The target is a bacterial cysteine-rich CPCC domain-containing protein.

Target sequence: MTTPADCPDYPCRVCGYDLEEPPWGPDDASPSYLICDCCGAEAGLDDLDRAAATHYRDKWLADGASWFDPRARPPDWDVQAQLACVPPGFRAL

Starting nanobody, numbered sequentially along the chain: QVQLVESGGGLVQAGGSLRLSCAASGFTSEIKGMYWYRQAPGKEREWVAAIYIPIGLIEYADSVKGRFTISRDNAKNTVYLQMNSLKPEDTAVYYCYVISDDEYWGQGTQVTVSA

Predicted structure:
């Protein structure tokens, strides 16, 4: 799989969706409690570490990759391309 | 009762191949995801490969891409892991993991790859 050239600056740790603001603050240590419009994961609860993010992602994908806010879903959404933007430290090894 | 029965582990020389199987039985809800994890001594359990059934997606950990292939037999609710070009670093207990109405783990099967 090739990594997309234009991953967002503030990807969701679970699904790679552009959160438009840092989910763990500028120091990546201060959870914002932002809820991802795509996967529904809450920064500071569901994405504490690689294991937690992987567990949430597995369930979300197994449930059909449903959008938390369907109005945010792009018309040509490509879940595999978005997953390539998950930060490397939060991808399953 | 839900049961996950793993088989196919063993001792193999580096460069060799093994095929793991996990037969899932007793499920009353539809299986949504089928997975392999592994755990080497002294390390955290690591995700290896997944089938996400509703979206038709198959994913692999970077460390196994091109060497391992996950597949399933739809008729038998069985998931397989074909492991080729095995390395000593692949030595671990391999766990079957299934998501349906709940999460289920197998007991694990040992894979040992000798130099």
């Amino acid at each position: 799989m090739t990594t997309p050239a234009d991953c967002p600056d503030y990807p969701c740790r679970v699904c790679g969706y552009d959160l438009e603001e840092p989910p763990w603050g500028p120091d990546d240590a201060s959870p914002s409690y932002l809820i991802c419009d795509c996967c529904g994961a809450e920064a500071g609860l569901d994405d504490l570490d690689r294991a937690a993010a992987t567990h949430y992602r597995d369930k979300w994908l197994a449930d059909g990759a449903s959008w938390f806010d369907p109005r945010a879903r792009p018309p040509d959404w490509d879940v595999q391309a978005q997953l390539a933007c998950v930060p490397p430290g939060f991808r399953a090894l | 009762q839900v049961q996950l029965v793993e088989s196919g582990g063993g001792l193999v020389q580096a460069g060799g191949s093994l095929r793991l199987s996990c037969a899932a039985s007793g499920f009353t809800s539809e299986i949504k995801g089928m997975y392999w994890y592994r755990q080497a001594p002294g390390k955290e359990r690591e995700w290896v490969a997944a089938i996400y059934i509703p979206i038709g997606l198959i994913e692999y950990a970077d460390s196994v891409k091109g060497r391992f292939t996950i597949s399933r037999d739809n008729a038998k609710n069985t998931v397989y892991l074909q492991m080729n070009s095995l390395k000593p670093e692949d030595t671990a207990v391999y766990y079957c993991y299934v998501i349906s109405d709940d999460e289920y783990w197998g007991q694990g099967t040992q894979v040992t790859v000798s130099a």

All structures and binding outcomes here were predicted by computation, not measured.

## Trial 1: E103D

Our model estimated that E103D did not appreciably change binding. In the binder's CDR3, Glu103 had formed a salt bridge with target Lys59 and a hydrogen bond with target His55, packing against both. The shorter aspartate kept only the salt bridge, and binder Pro54 lost contact with target Gly64. These lost contacts apparently mattered little. The starting design remained the parent sequence, the best design so far.

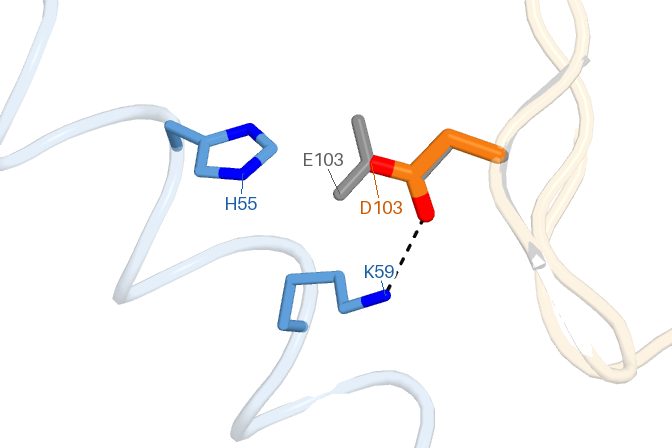
E103D beside target His55 and Lys59, with the old side chain gray, the new one orange and target residues blue. In every panel, a dashed line is a polar contact in that particular model; only those that persist from model to model count as bonds in the text.

## Trial 2: E59Y

Applied to the parent sequence, E59Y was predicted to disfavor binding and was dropped. Binder Glu59, in CDR2, had only grazed target Gln80, and the tyrosine variant could not be placed reliably on the target. A bulky ring may fit poorly here, but so faint a contact did not explain the decline.

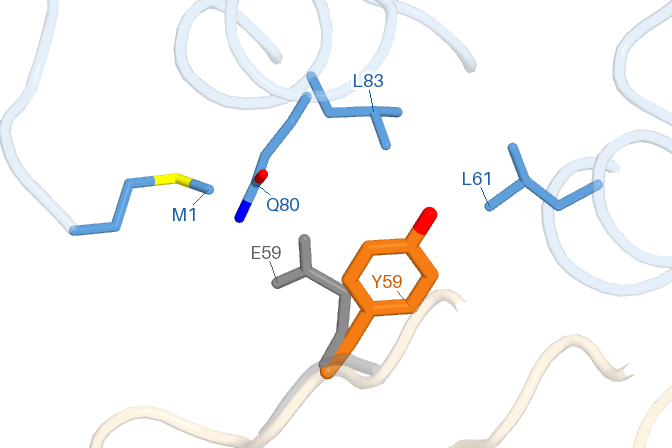
E59Y laid onto the earlier design's pose, near target Met1, Leu61, Gln80 and Leu83.

## Trial 3: Y52F

The Y52F variant's predicted binding paralleled that of the parent sequence. Binder Tyr52, in CDR2, had hydrogen-bonded to target Asp58 and packed against Asp58 and Leu61. Phenylalanine, lacking the hydroxyl, gave up the hydrogen bond but kept the packing, suggesting that the ring supplied most of this position's value. Tyrosine stayed.

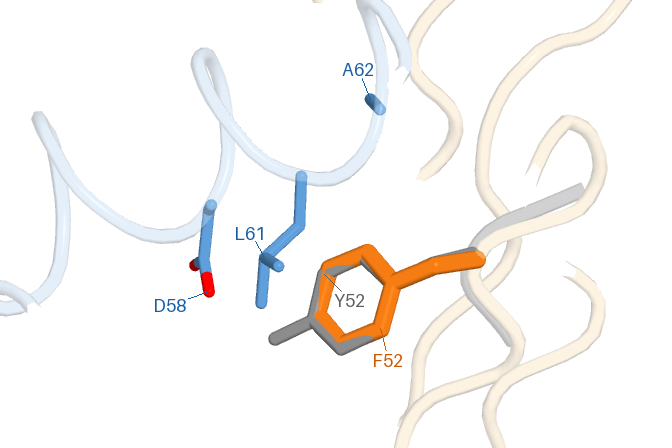
Y52F with target Asp58, Leu61 and Ala62.

## Trial 4: P54I

P54I on the binder put predicted binding up relative to the parent sequence. Pro54, in CDR2, had rested against target Ala62 and Gly64, whereas isoleucine lay against Asp63 and Gly64, where a target helix runs into a loop. Binder Trp47 also gained a hydrogen bond to target Asp58. The branched side chain may have covered the helix end better, or removing proline may have relaxed CDR2. The mutation entered the parent sequence.

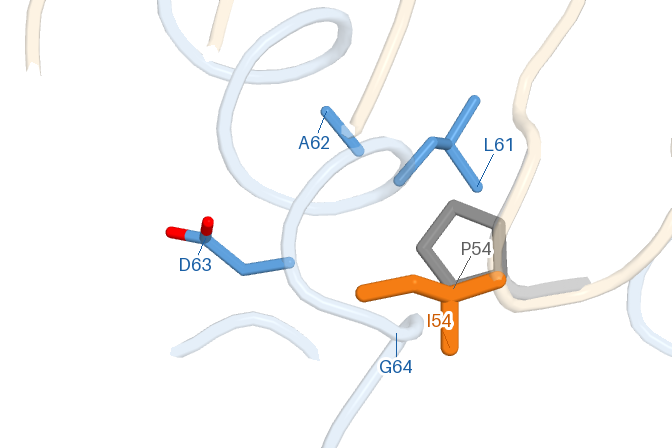
P54I with target Leu61, Ala62, Asp63 and Gly64.

## Trial 5: L57Q

In the L57Q variant, the modelled interaction was greatly weakened. Binder Leu57, in CDR2, had packed against target Gln80, and with glutamine no dependable binding arrangement emerged. Although its partner is polar, leucine probably supplied nonpolar packing that an amide could not replace. The mutation was discarded.

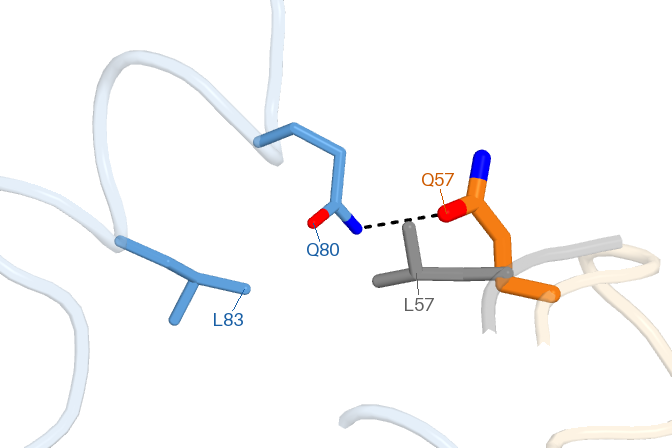
L57Q with target Gln80 and Leu83.

## Trial 6: K32F

Once K32F was in the sequence, predicted affinity was much lower. Binder Lys32, in CDR1, had leaned on target Ala62 and formed a salt bridge with target Asp63. Phenylalanine cannot pair with a carboxylate, and the variant's position on the target became uncertain. Lost charge was a likely cause, perhaps compounded by the ring's bulk. Lysine was retained.

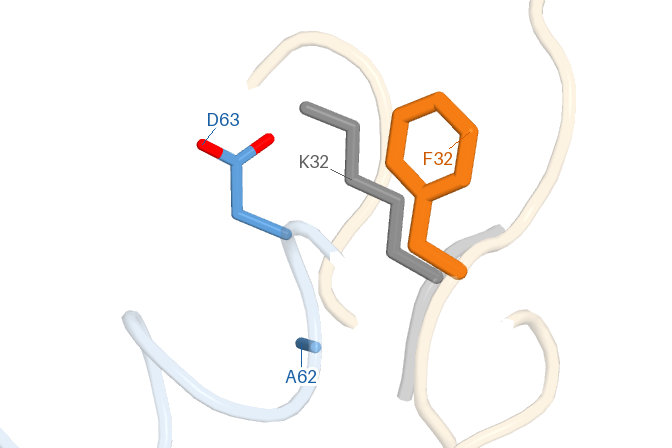
K32F with target Ala62 and Asp63.

## Trial 7: K32R

Our model estimated that K32R left binding about the same. Arginine preserved the salt bridge to target Asp63, though not the packing on Ala62. Around target Asp58, binder Tyr37 and Trp47 lost their hydrogen bonds, and binder Tyr35 traded its bond to the backbone for one to the side chain. Binder Tyr52 and Leu57 picked up target Ala62 and Leu61, respectively. Set beside K32F, this suggested that positive charge mattered more than exact shape. The parent sequence was unchanged.

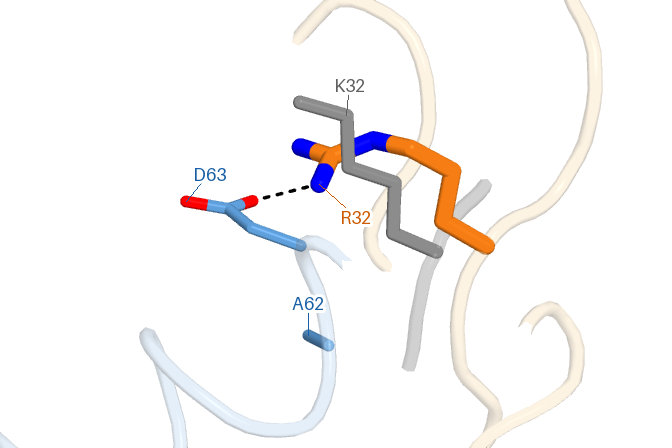
K32R with target Ala62 and Asp63.

## Trial 8: I55A

Applied to the parent sequence, I55A was predicted to disfavor binding strongly and was set aside. Binder Ile55, in CDR2, had nestled against target Leu61, Gly64 and Ala65. The alanine variant yielded no trustworthy complex. Glycine and alanine leave room for a sizable nonpolar partner, and a lone methyl group probably could not fill it.

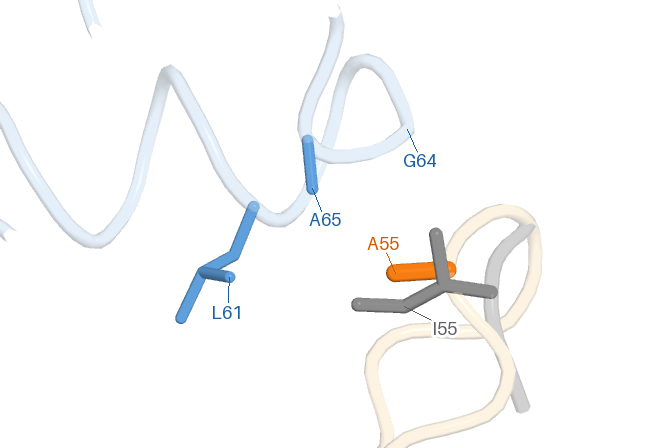
I55A with target Leu61, Gly64 and Ala65.

## Trial 9: I99M

The I99M variant's predicted binding outperformed that of the parent sequence. Binder Ile99, in CDR3, had touched target Asp58, Lys59 and Ala62, while methionine touched only Asp58. Binder Tyr52 gained packing on target Ala62, as did Leu57 on target Leu61. Binder Tyr35 and Trp47 lost hydrogen bonds to target Asp58, and Trp47 left target Thr54.

The flexible, unbranched methionine may have let CDR2 settle against the helix. However, K32R had brought the same packing gains without benefit, so the contacts did not fully explain the result. I99M joined P54I in the parent sequence.

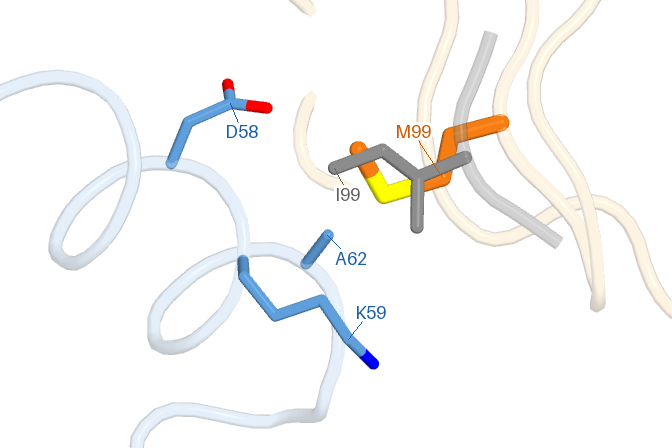
I99M with target Asp58, Lys59 and Ala62.

## Trial 10: Y97V

Y97V on the binder left predicted binding essentially flat. Neither tyrosine nor valine at this CDR3 position made lasting contact with the target, which probably explained the tolerance. Elsewhere, binder Trp47 regained its hydrogen bond to target Asp58, binder Ala61 met target Ala92, and binder Asp62 formed a salt bridge with target Arg91. These additions brought no clear advantage, and the mutation was not kept.

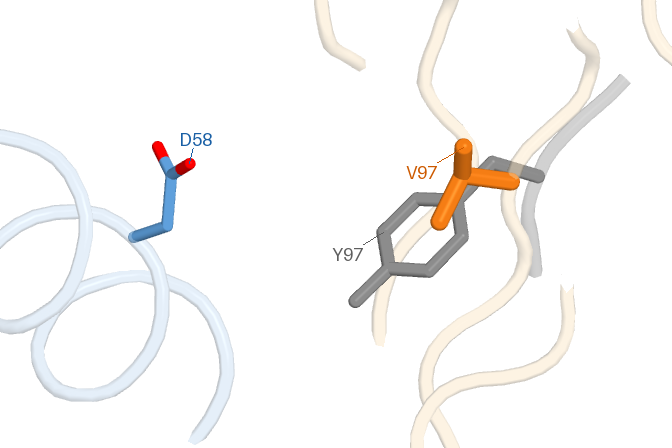
Y97V near target Asp58.

## Trial 11: Y52R

In the Y52R variant, the predicted interaction was severely weakened. In the parent sequence, binder Tyr52 hydrogen-bonded to target Asp58 and lay across Leu61 and Ala62. Arginine could in principle pair with Asp58, yet no convincing complex formed in the model. Given that phenylalanine had been tolerated, losing the hydrophobic ring seemed the likelier cause than losing the hydroxyl. The mutation was rejected.

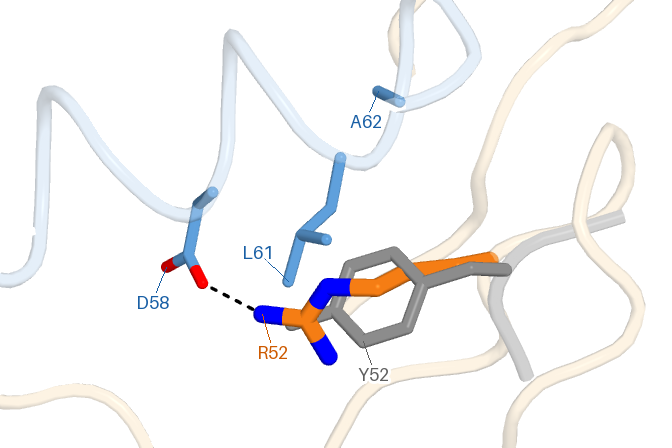
Y52R with target Asp58, Leu61 and Ala62.

## Trial 12: L57T

Once L57T was in the sequence, expected affinity was far lower. Binder Leu57 by now packed against both target Leu61 and Gln80, and the threonine variant found no reliable placement. Shorter and partly polar, threonine probably could not reproduce that nonpolar contact. Leucine stayed.

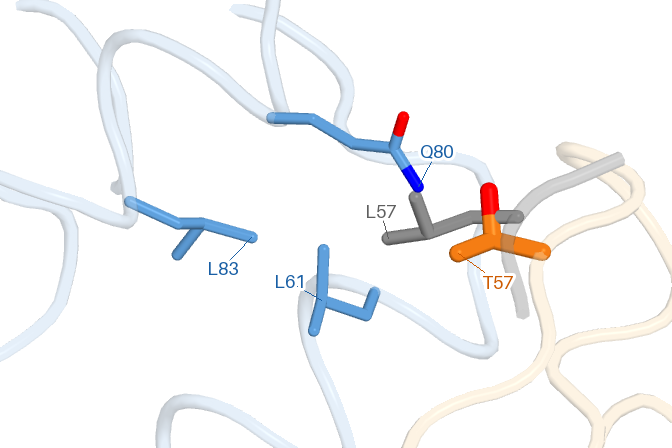
L57T with target Leu61, Gln80 and Leu83.

## Trial 13: Y52H

Our model estimated that Y52H sharply diminished binding, and it was not carried forward. The variant's binding geometry was too uncertain to tell whether any of Tyr52's contacts with target Asp58, Leu61 and Ala62 survived. Histidine is aromatic and can hydrogen-bond, but is smaller and more polar than tyrosine or phenylalanine. The site thus appeared to need a large hydrophobic ring.

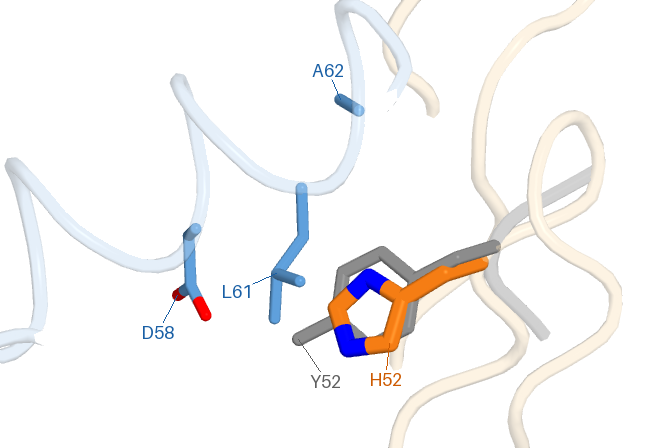
Y52H with target Asp58, Leu61 and Ala62.

## Trial 14: L57K

Applied to the parent sequence, L57K heavily disfavored predicted binding and was dropped. The binder lost its well-defined placement when lysine replaced the leucine lying against target Leu61 and Gln80. Lysine has a long hydrocarbon stem, but neither neighbor could balance its charge. Together with glutamine and threonine, it pointed to a site that excludes polar groups.

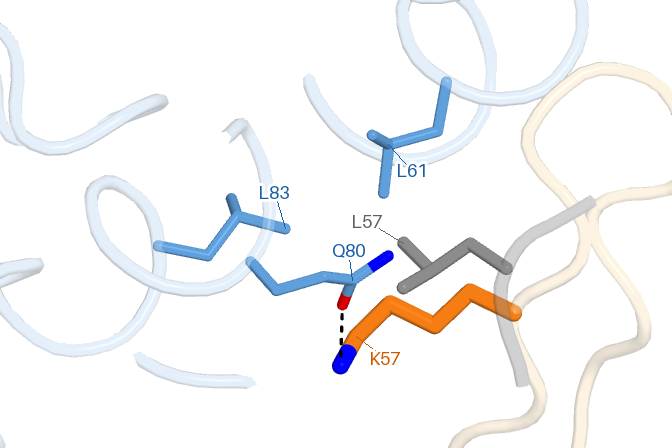
L57K with target Leu61, Gln80 and Leu83.

## Trial 15: I55E

The I55E variant's predicted binding underperformed that of the parent sequence by a wide margin. Binder Ile55 had been packing on target Gly64 and Ala65, and glutamate left the complex poorly defined. A carboxylate would find no complementary charge on this patch. With I55A, this suggested that both bulk and nonpolar character were needed. Isoleucine remained.

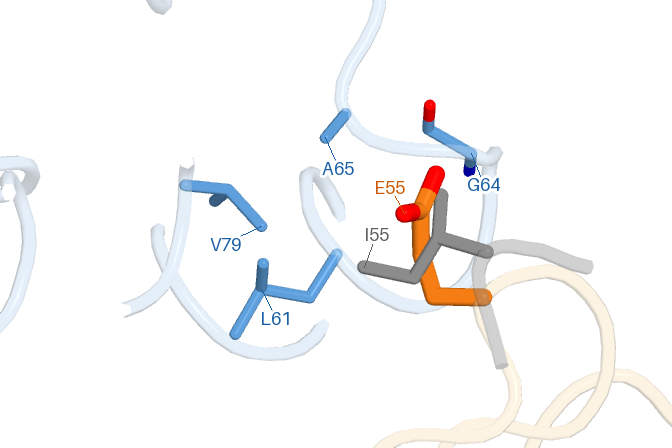
I55E with target Leu61, Gly64, Ala65 and Val79.

## Trial 16: Y35K

Y35K on the binder moved predicted binding up from the parent sequence. Tyr35, in CDR1, had by this stage merely packed against target Asp58, whereas lysine formed a salt bridge with it. The backbone of binder Ile58 also gained a hydrogen bond to target Gln80. Giving the aspartate an oppositely charged partner probably drove the improvement. The mutation was kept.

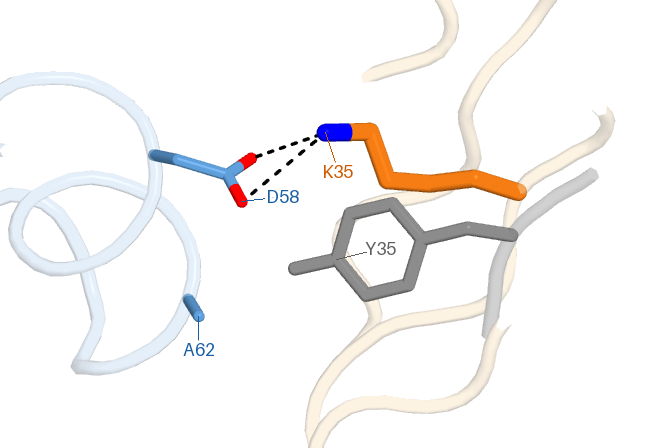
Y35K with target Asp58 and Ala62.

## The resulting design

The best design overall carried Y35K+P54I+I99M. Its predicted binding was far better than that of the starting nanobody, and its interface was modelled with confidence.

Final sequence: QVQLVESGGGLVQAGGSLRLSCAASGFTSEIKGMKWYRQAPGKEREWVAAIYIIIGLIEYADSVKGRFTISRDNAKNTVYLQMNSLKPEDTAVYYCYVMSDDEYWGQGTQVTVSA

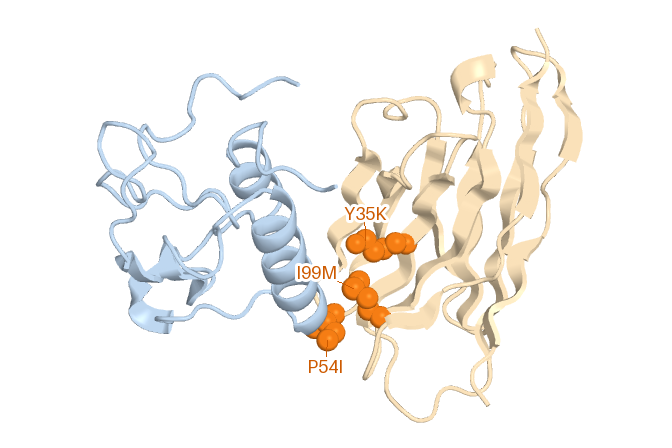
The final complex, with the target pale blue, the binder pale orange and side chains that differ from the start as orange spheres.

## What the predictions favor

The predictions favored a binder that pairs two aspartates on one target helix with positive charges. Lysine at binder position 35 suited target Asp58, and either lysine or arginine at position 32 suited Asp63, where phenylalanine was very costly. Beside them, methionine was preferred to isoleucine at binder position 99, resting on target Asp58 and Ala62 in the final model.

They also favored a hydrophobic CDR2. Position 52 needed tyrosine or phenylalanine against target Leu61. Isoleucine did better than proline at 54, beside target Asp63 and Gly64. Position 55 needed a bulky nonpolar side chain over target Gly64, Ala65 and Val79, and 57 did best with leucine against target Leu61 and Gln80. At the edges, binder Ile58's backbone and Glu59 hydrogen-bonded to target Gln80, and framework Trp47 packed on target Ala92. Binder positions 97 and 103 each tolerated the one substitution tried.

The changes to avoid, by these predictions, were removing the positive charge at binder position 32, shrinking Ile55, putting tyrosine at 59, and introducing charged or strongly polar side chains at 52, 55 or 57, even when a possible partner such as target Asp58 or Gln80 lay nearby.